# Side chains at the interface of a DUF6318 minibinder

The target is a DUF6318 domain-containing protein from Nocardioides: MAPGRRQRRQHRLRAGALVLALFLGTSACAEDPPQTGAKVDSRVDVPKPGGPPPIPKNMSMTESGAKYFVGYWIDAYNYGLRTGRTKIVRDLSTPDCVACATLADAMEAAHEGKAKVTSLGIESVPMEVRLHKREKTAKVKFFVIRYPVKIKRGKGQVEKIKPGVAPIRFTLVRHKRTWRVQSLELVPVKDKRDGTKDKVKERRRRR

The starting binder is a 78-residue helical miniprotein: MSEKERREQEELLEVLMKILRFYKAYLTQEDVDFFRDGMKAMNADELEDIIDAFHEQMSKGKSPEEVLEHARKLIEAR

Predicted structure:
């Protein structure tokens, strides 16, 4: 008999706050004065609550297809964040993607107890795609730009997560005629091949 | 600069301008002009340094004023 899920629910409540911070960096839950959430003025571009994200036209074995798939995964993430419904983002991820599962669990935990989760979600700027056609994989680096998250629970309990920016690398694997996310990593802003470990020395010498 | 390098620069500028939106209430128009003009003069490597600084400072939970001052110093040191 598989272990009960009761233990996961208790850990999910605590893990939810930690995982959201880890995905977008460590957050002190400090309030930002004016909210920048109103900056996503294209309400037409933000899916209304309860609607799953539209499936993109192109998720082929190309750089563009990989970028479109990551965009769709992010839309599924944003849907999960707003609704607590994580089936789509989980289905777009492999069973081995621990980070994906942890994020999905955190989104479900944030919605426990009839909590109200308010956020414009995340945006991304794709930077680099590397296809590995023989292995049928891709690595996609982009900057994730996360709007503030507010979690309002009954009895006046409010949790706020500060906005952030993080360079994330998605490792994608081919699955039938589309992709799934195999892993998510926080990566250095610069490629390792650029000698990022010496950046501070170069900057001082330029002064 | 090659077309690829120009596109990369433009993408990095987009990231930075989106980050600055988080801090709109802490920026005068003079501040916005300073950041925009300074960053437009930077190549991709320099823009990545600024993004890395934002990422680091925001991850440490620094205040908006601290984050912006740190970025300003990096631009001025150029």
């Amino acid at each position: 008999m598989a272990p009960g899920r009761r233990q996961r629910r208790q850990h999910r409540l605590r893990a939810g706050a930690l995982v959201l911070a880890l995905f977008l960096g460590t957050s002190a839950c400090a309030e930002d004065p004016p909210q920048t959430g109103a900056k996503v003025d294209s309400r037409v571009d933000v899916p209304k609550p309860g609607g799953p994200p539209p499936i993109p036209k192109n998720m082929s074995m190309t750089e563009s297809g990989a970028k479109y798939f990551v965009g769709y995964w992010i839309d599924a993430y944003n849907y999960g964040l707003r609704t607590g419904r994580t089936k789509i983002v989980r289905d777009l991820s492999t069973p081995d993607c621990v980070a994906c599962a942890t994020l999905a669990d955190a989104m479900e935990a944030a919605h426990e107890g009839k909590a109200k989760v308010t956020s414009l979600g995340i945006e991304s700027v794709p930077m680099e795609v590397r296809l590995h056609k023989r292995e049928k994989t891709a690595k996609v680096k982009f900057f994730v730009i996360r709007y503030p998250v507010k979690i309002k629970r009954g009895k006046g309990q409010v949790e706020k997560i500060k906005p952030g920016v993080a360079p994330i690398r998605f490792t994608l694997v081919r699955h039938k005629r589309t992709w799934r996310v195999q892993s998510l990593e926080l990566v250095p802003v610069k490629d390792k091949r650029d000698g990022t470990k010496d950046k501070v020395k170069e900057r001082r010498r330029r002064r | 600069m090659s077309e690829k390098e120009r596109r990369e620069q433009e993408e990095l500028l987009e990231v930075l301008m989106k980050i600055l939106r988080f801090y709109k209430a802490y920026l005068t128009q003079e501040d916005v002009d300073f950041f925009r003009d300074g960053m437009k003069a930077m190549n991709a490597d320099e823009l990545e340094d600024i993004i890395d600084a934002f990422h680091e400072q925001m991850s440490k939970g620094k205040s908006p004023e601290e984050v912006l001052e740190h970025a300003r110093k990096l631009i001025e040191a150029r």

The site consists of target strands bearing V125, M127, F143, I145 and V165, together with nearby loops. Binder helix 1 runs from target M127 toward Y147, and helix 3 from target K190 toward P163. All structures and binding effects here come from computation, not experiment. Each variant makes substitutions in the parent, the best binder up to that point.

## The end of helix 3

Q: Binder M58 rests against target P163 and G164. What does M58→F do?

A: It brings a large predicted loss, and the model cannot place the binder reliably. A rigid ring may fit this stretch of target backbone less well than flexible methionine.

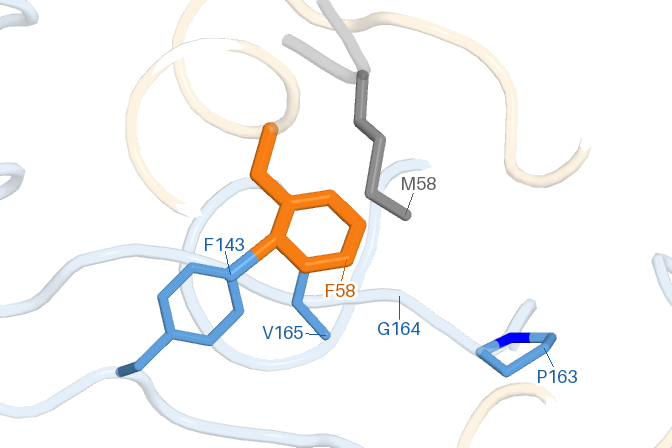
M58→F near target F143, P163, G164 and V165, with the old side chain gray, the new one orange and target residues blue. Dashes in these pictures mark polar contacts in a single prediction; the text goes by what most predictions agree on, which may be fewer bonds.

Q: What about M58→V at that same contact with target P163 and G164?

A: This variant ranks far lower, also without a dependable pose, so M58 stays. Both replacements are hydrophobic, which suggests that methionine's long, unbranched shape matters.

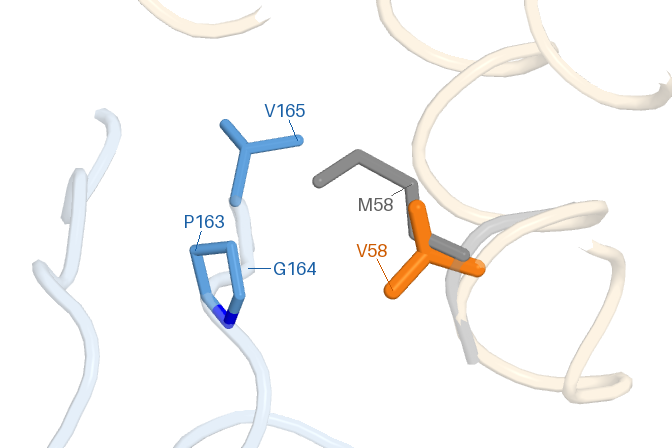
M58→V laid onto the parent's pose, beside target P163, G164 and V165.

## Around the two contact helices

Q: Binder K24, on helix 1, has no lasting target contact. How does K24→A fare?

A: It gives a large predicted gain and becomes the parent. The binder shifts, A24 grazes target V40, D41 and S42, and binder F22 leaves target P163. Alanine may favor the helix or remove obstructing bulk, since such light contacts hardly explain the gain.

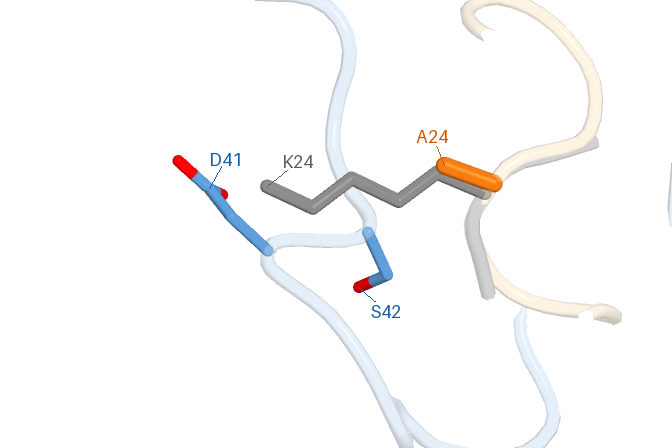
K24→A near target D41 and S42, with the old binder laid onto the new pose.

Q: Binder D52, on helix 3, lies against target V189. What follows from D52→L?

A: The substitution is expected to hurt badly and is dropped. Leucine reaches target F143 and P167 as well as V189, but the binder moves, and its E11, E14 and V15 lose target M127, V125 and F143, respectively. Extra packing on helix 3 may come at the expense of helix 1 in this parent.

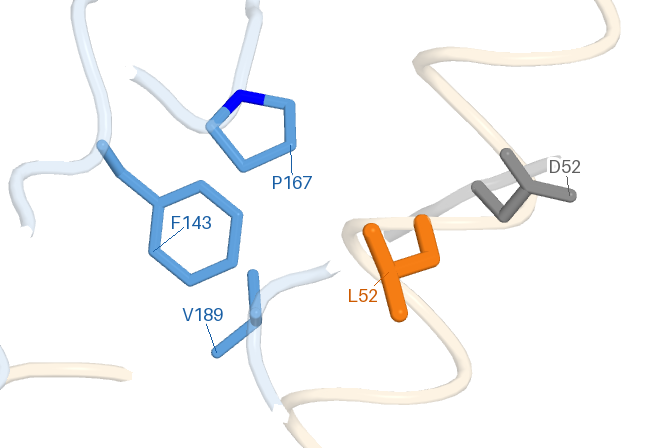
D52→L with target F143, P167 and V189.

Q: Binder K18 forms a salt bridge with target E123 and leans on V125 and I145. How does K18→R compare?

A: By the model, it is much less likely to bind, and no reliable pose emerges. The charge is unchanged, so arginine's broader tip may be a poor fit where lysine's slender chain lies.

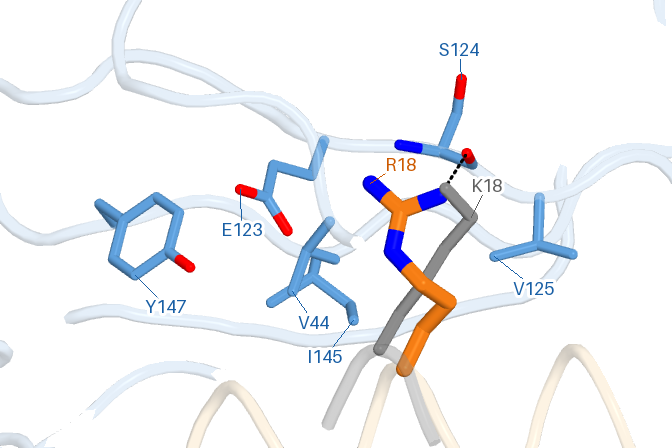
K18→R among target E123, S124, V125, I145 and Y147.

Q: Binder P64, on helix 4, makes no consistent target contact. What happens with P64→M?

A: The result is a large predicted loss, with the binder's placement uncertain. Contacts do not explain it. Proline often suits the start of a helix and may support the binder's own fold here.

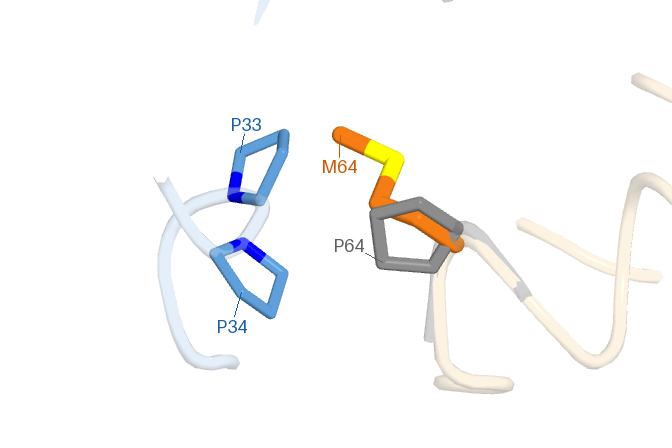
P64→M laid onto the parent's pose, with target P33 and P34.

## Along helix 1

Q: Binder I19 sits against target I145 and V165, while binder A25 brushes target A38. What does I19→V/A25→T do?

A: The pair ranks lower and is not kept. In a shifted pose, V19 retains target V165 but loses I145, T25 skims target G37, and binder R7 approaches the like-charged target K67. Reduced packing or repulsion could contribute, but neither substitution is tested alone.

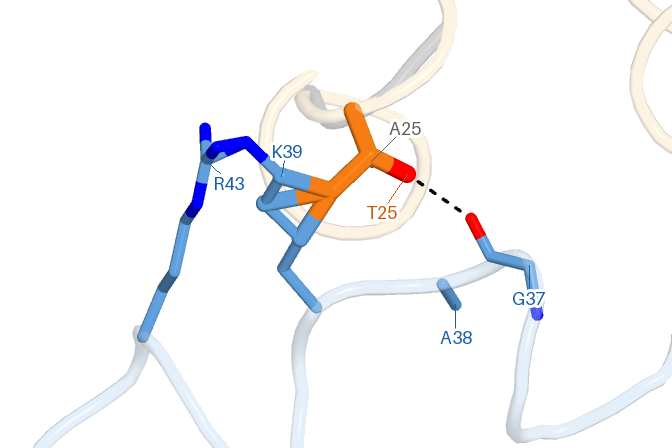
A25→T near target G37, A38, K39 and R43, with the old binder laid onto the new pose.

Q: Binder F22 touches target L120, Y147 and P148. What is the effect of F22→V?

A: It is predicted to boost binding and is carried forward. V22 meets target Y147 and P163. As the binder moves, its K18 gains a hydrogen bond to the backbone of target S124, and its Y23 and H55 reach target P163 and A166, respectively, though some packing elsewhere is lost. The smaller side chain may let the helices seat better.

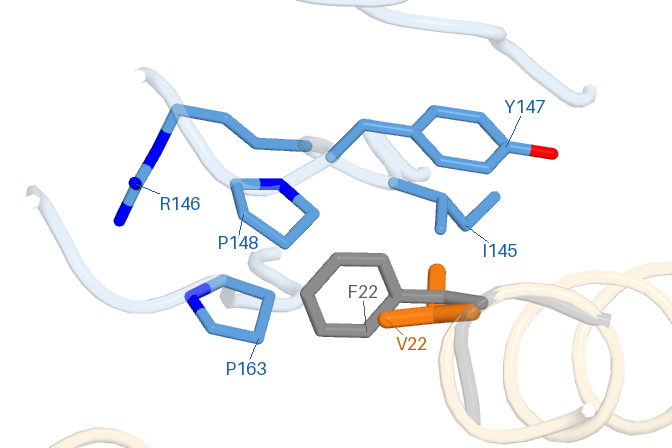
F22→V near target Y147, P148 and P163, with the old binder laid onto the new pose.

Q: Binder E11 contacts target M127, and binder A25 now has no regular partner. How does E11→A/A25→D rank?

A: It ranks higher and becomes the parent. A11 still touches target M127, while D25 finds no lasting contact. Alanine may suit the nonpolar methionine better than glutamate does, but the contacts do not reveal which substitution helps.

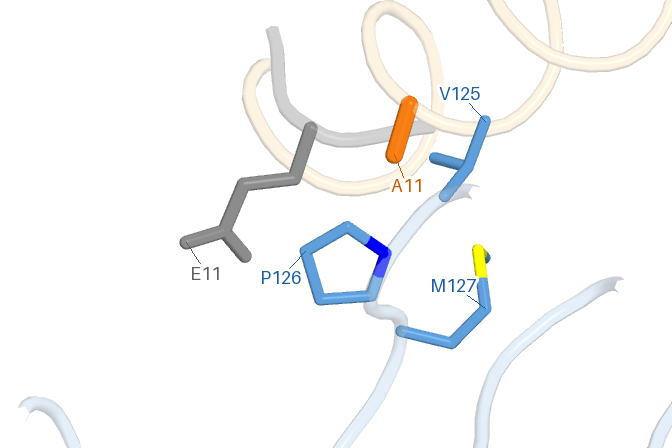
E11→A beside target V125, P126 and M127.

## The hydrophobic strands and their rim

Q: Binder D45, on helix 3, forms a salt bridge with target K190. Does D45→E change anything?

A: Predicted binding is about the same, and the parent stays. E45 only brushes target K190, suggesting that this bridge is dispensable, perhaps because binder D49 pairs with the same lysine.

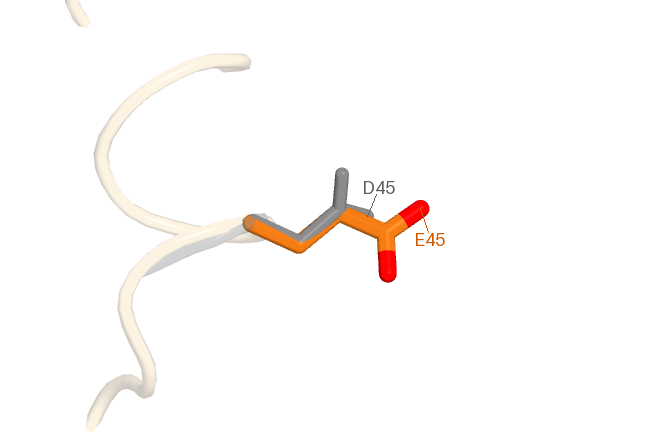
D45→E with the old binder laid onto the new pose and no target residue close enough to draw.

Q: Binder L12 and E14 touch target M127 and V125, respectively. What comes of L12→T/E14→W?

A: The pair is predicted to diminish binding sharply, and the model finds no trustworthy arrangement. Threonine may weaken the helix and its nonpolar face, or tryptophan may crowd the strand. Their effects cannot be separated.

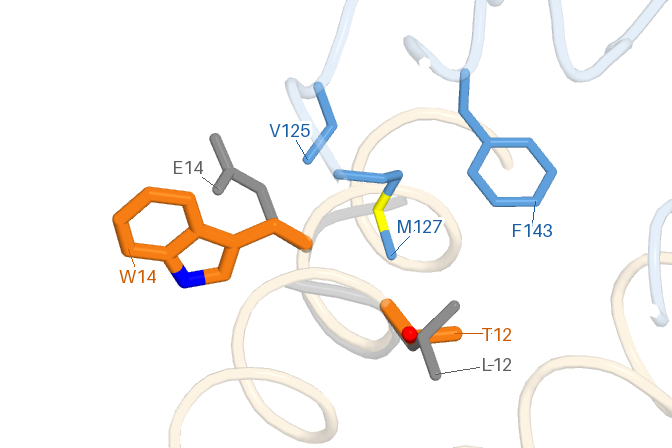
L12→T/E14→W laid onto the parent's pose, with target V125, M127 and F143.

Q: Binder F54, on helix 3, makes only glancing contact with target V165. How does F54→S fare?

A: It is expected to hurt. S54 still grazes target V165, but the pose shifts: binder R21 meets target V40 and Y147, and binder Q29 hydrogen-bonds to the backbone of target K39. The ring's main role may be to brace the binder's own helices.

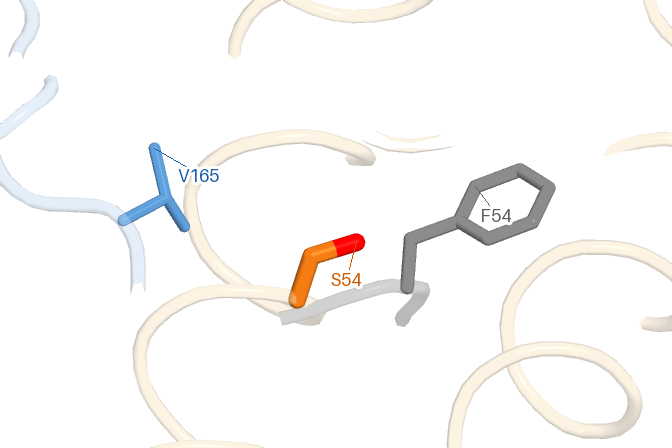
F54→S beside target V165.

Q: Binder S59, late in helix 3, has no steady partner on the target. What does S59→D do?

A: The variant ranks about level with the parent and is not kept. D59 also lacks a partner. Binder H55 loses target V189, and binder G61 loses its backbone hydrogen bond to target K162, apparently at little cost.

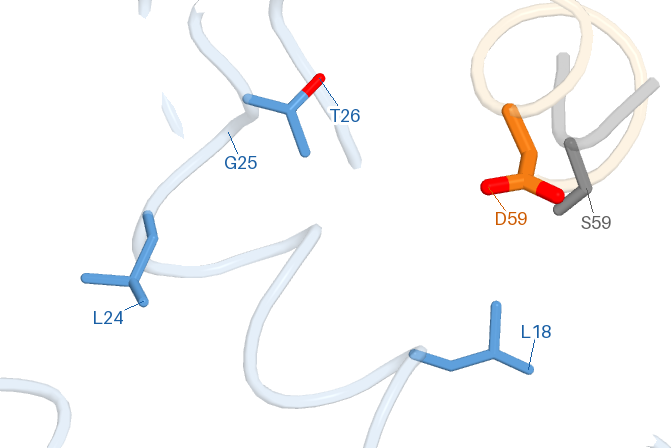
S59→D with target L18, L24, G25 and T26.

Q: Binder E5 has no persistent target contact, and binder E48 lies against target K190. What about E5→D/E48→Y?

A: There is no clear predicted gain or loss, so the parent stands. D5 remains unengaged, while Y48 reaches target F143 and V189. Binder R21 and D52 pick up target V44 and K190, respectively, but binder D45 loses its salt bridge. These changes may offset one another.

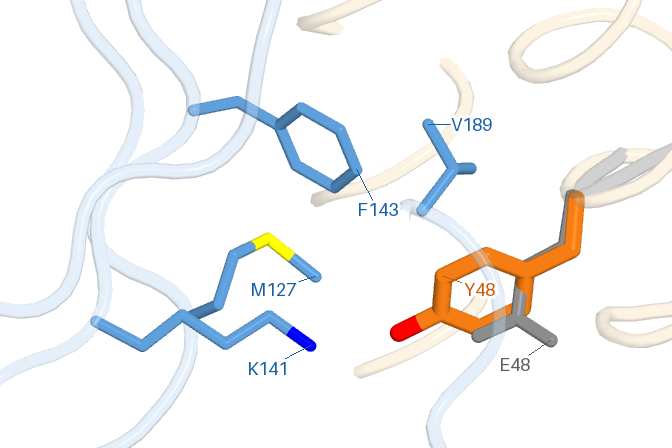
E48→Y near target M127, K141, F143 and V189, with the old binder laid onto the new pose.

Q: Binder V15, on helix 1, nestles against target V125 and F143. How does V15→I compare?

A: It ranks far lower. I15 keeps both partners, but the binder shifts and its A11 and L12 lose target M127. Although binder I19 gains target F143, the extra carbon seems to lever helix 1 out of a close fit.

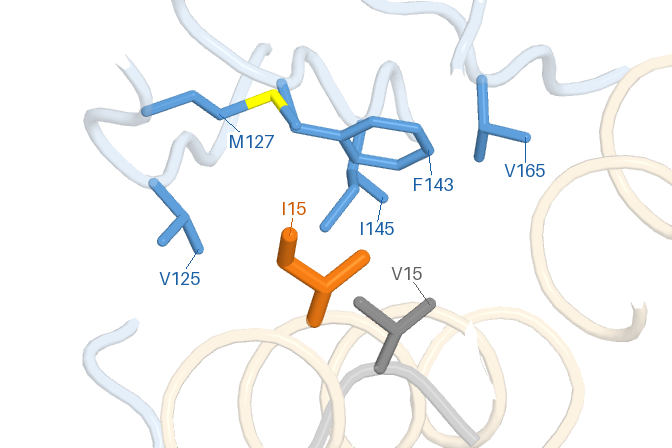
V15→I among target V125, M127, F143, I145 and V165.

Q: Binder D52 touches target V189, while binder S59 has no regular contact. What does D52→L/S59→D do in the present parent?

A: Predicted binding hardly changes, and neither substitution is kept. The pose shifts, with L52 against target V189 and D59 just reaching target K162. Helix 1 keeps its contacts this time, which may explain why leucine is tolerated. Either the changed parent or D59 could be responsible.

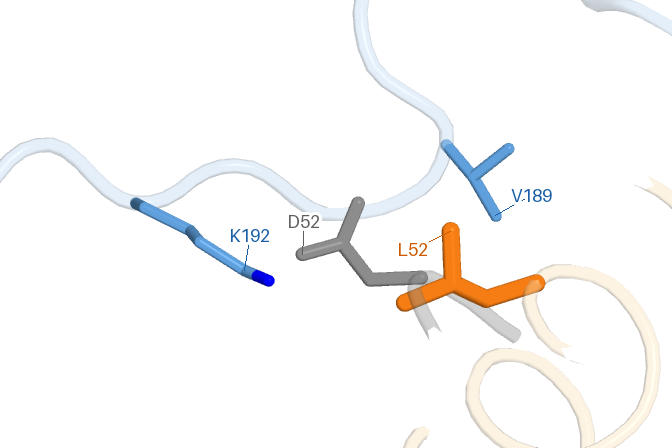
D52→L beside target V189 and K192.

Q: Binder H55 hydrogen-bonds to the backbone of target V165 and touches A166 and V189. What follows from H55→K?

A: By the model, the variant is about as likely to bind, and H55 stays. K55 lies along target V165, A166 and P167, while binder E48 gains target V189. This packing may make up for the missing hydrogen bond.

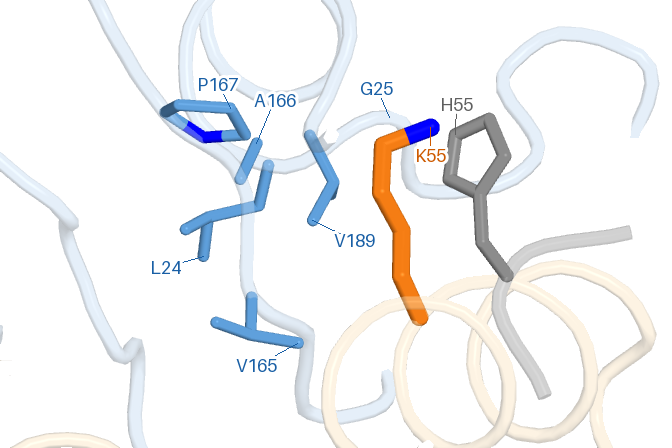
H55→K with target V165, A166, P167 and V189.

Q: Binder E14 and V15 both meet target V125, and V15 also meets target F143. How does E14→P/V15→A fare?

A: A large predicted loss follows, with no dependable pose. Proline probably disrupts helix 1, and alanine may leave a gap over the strands, though neither can be blamed alone.

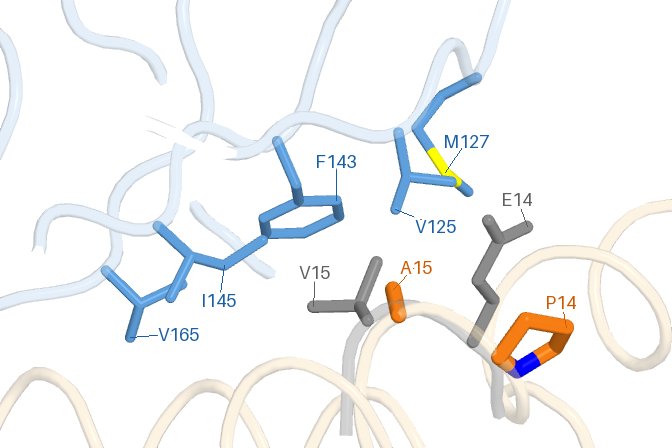
E14→P/V15→A laid onto the parent's pose, with target V125, M127 and F143.

## The whole interface

The best design carries E11→A/F22→V/K24→A/A25→D, ranks far higher than the start, and has a confidently predicted interface.

Its sequence is: MSEKERREQEALLEVLMKILRVYADYLTQEDVDFFRDGMKAMNADELEDIIDAFHEQMSKGKSPEEVLEHARKLIEAR

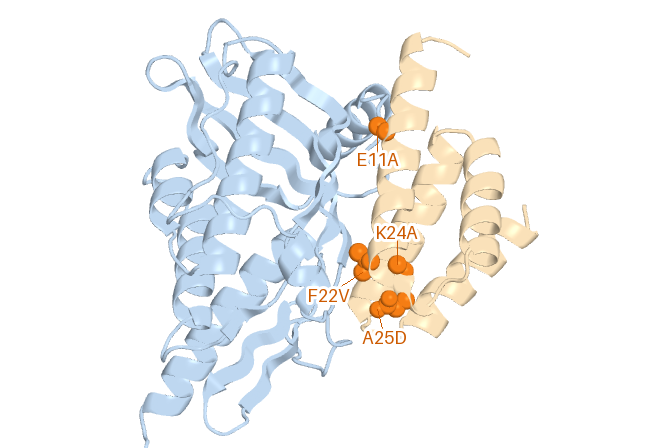
The final complex, with the target pale blue, the binder pale orange and side chains that differ from the start as orange spheres.

The predictions favor a binder that lays closely fitted side chains across the target's hydrophobic strands. On helix 1, A11 and L12 cover target M127, V15 fits target V125 and F143, and I19 spans target I145 and V165. Valine is preferred to phenylalanine at binder position 22, and alanine to lysine at 24. Binder position 18 favors lysine over arginine, with K18 lying along the strands and bonding to the backbone of target S124, while binder R21 pairs with target E123.

On helix 3, the predictions favor flexible M58 against target P163 through V165, with nonpolar I51 covering target F143 and V189. Acidic binder residues surround target K190, though binder positions 45, 48, 55 and 59 tolerate the alternatives tried, and leucine at 52 depends on context.

The changes to avoid, by the model, are extra bulk at binder position 15, a ring or branch at 58, and probably proline within helix 1. Binder F54 and P64 are best retained despite having little target contact. Added contacts alone do not bring a predicted gain, especially when helix 1 loses its hold on target M127.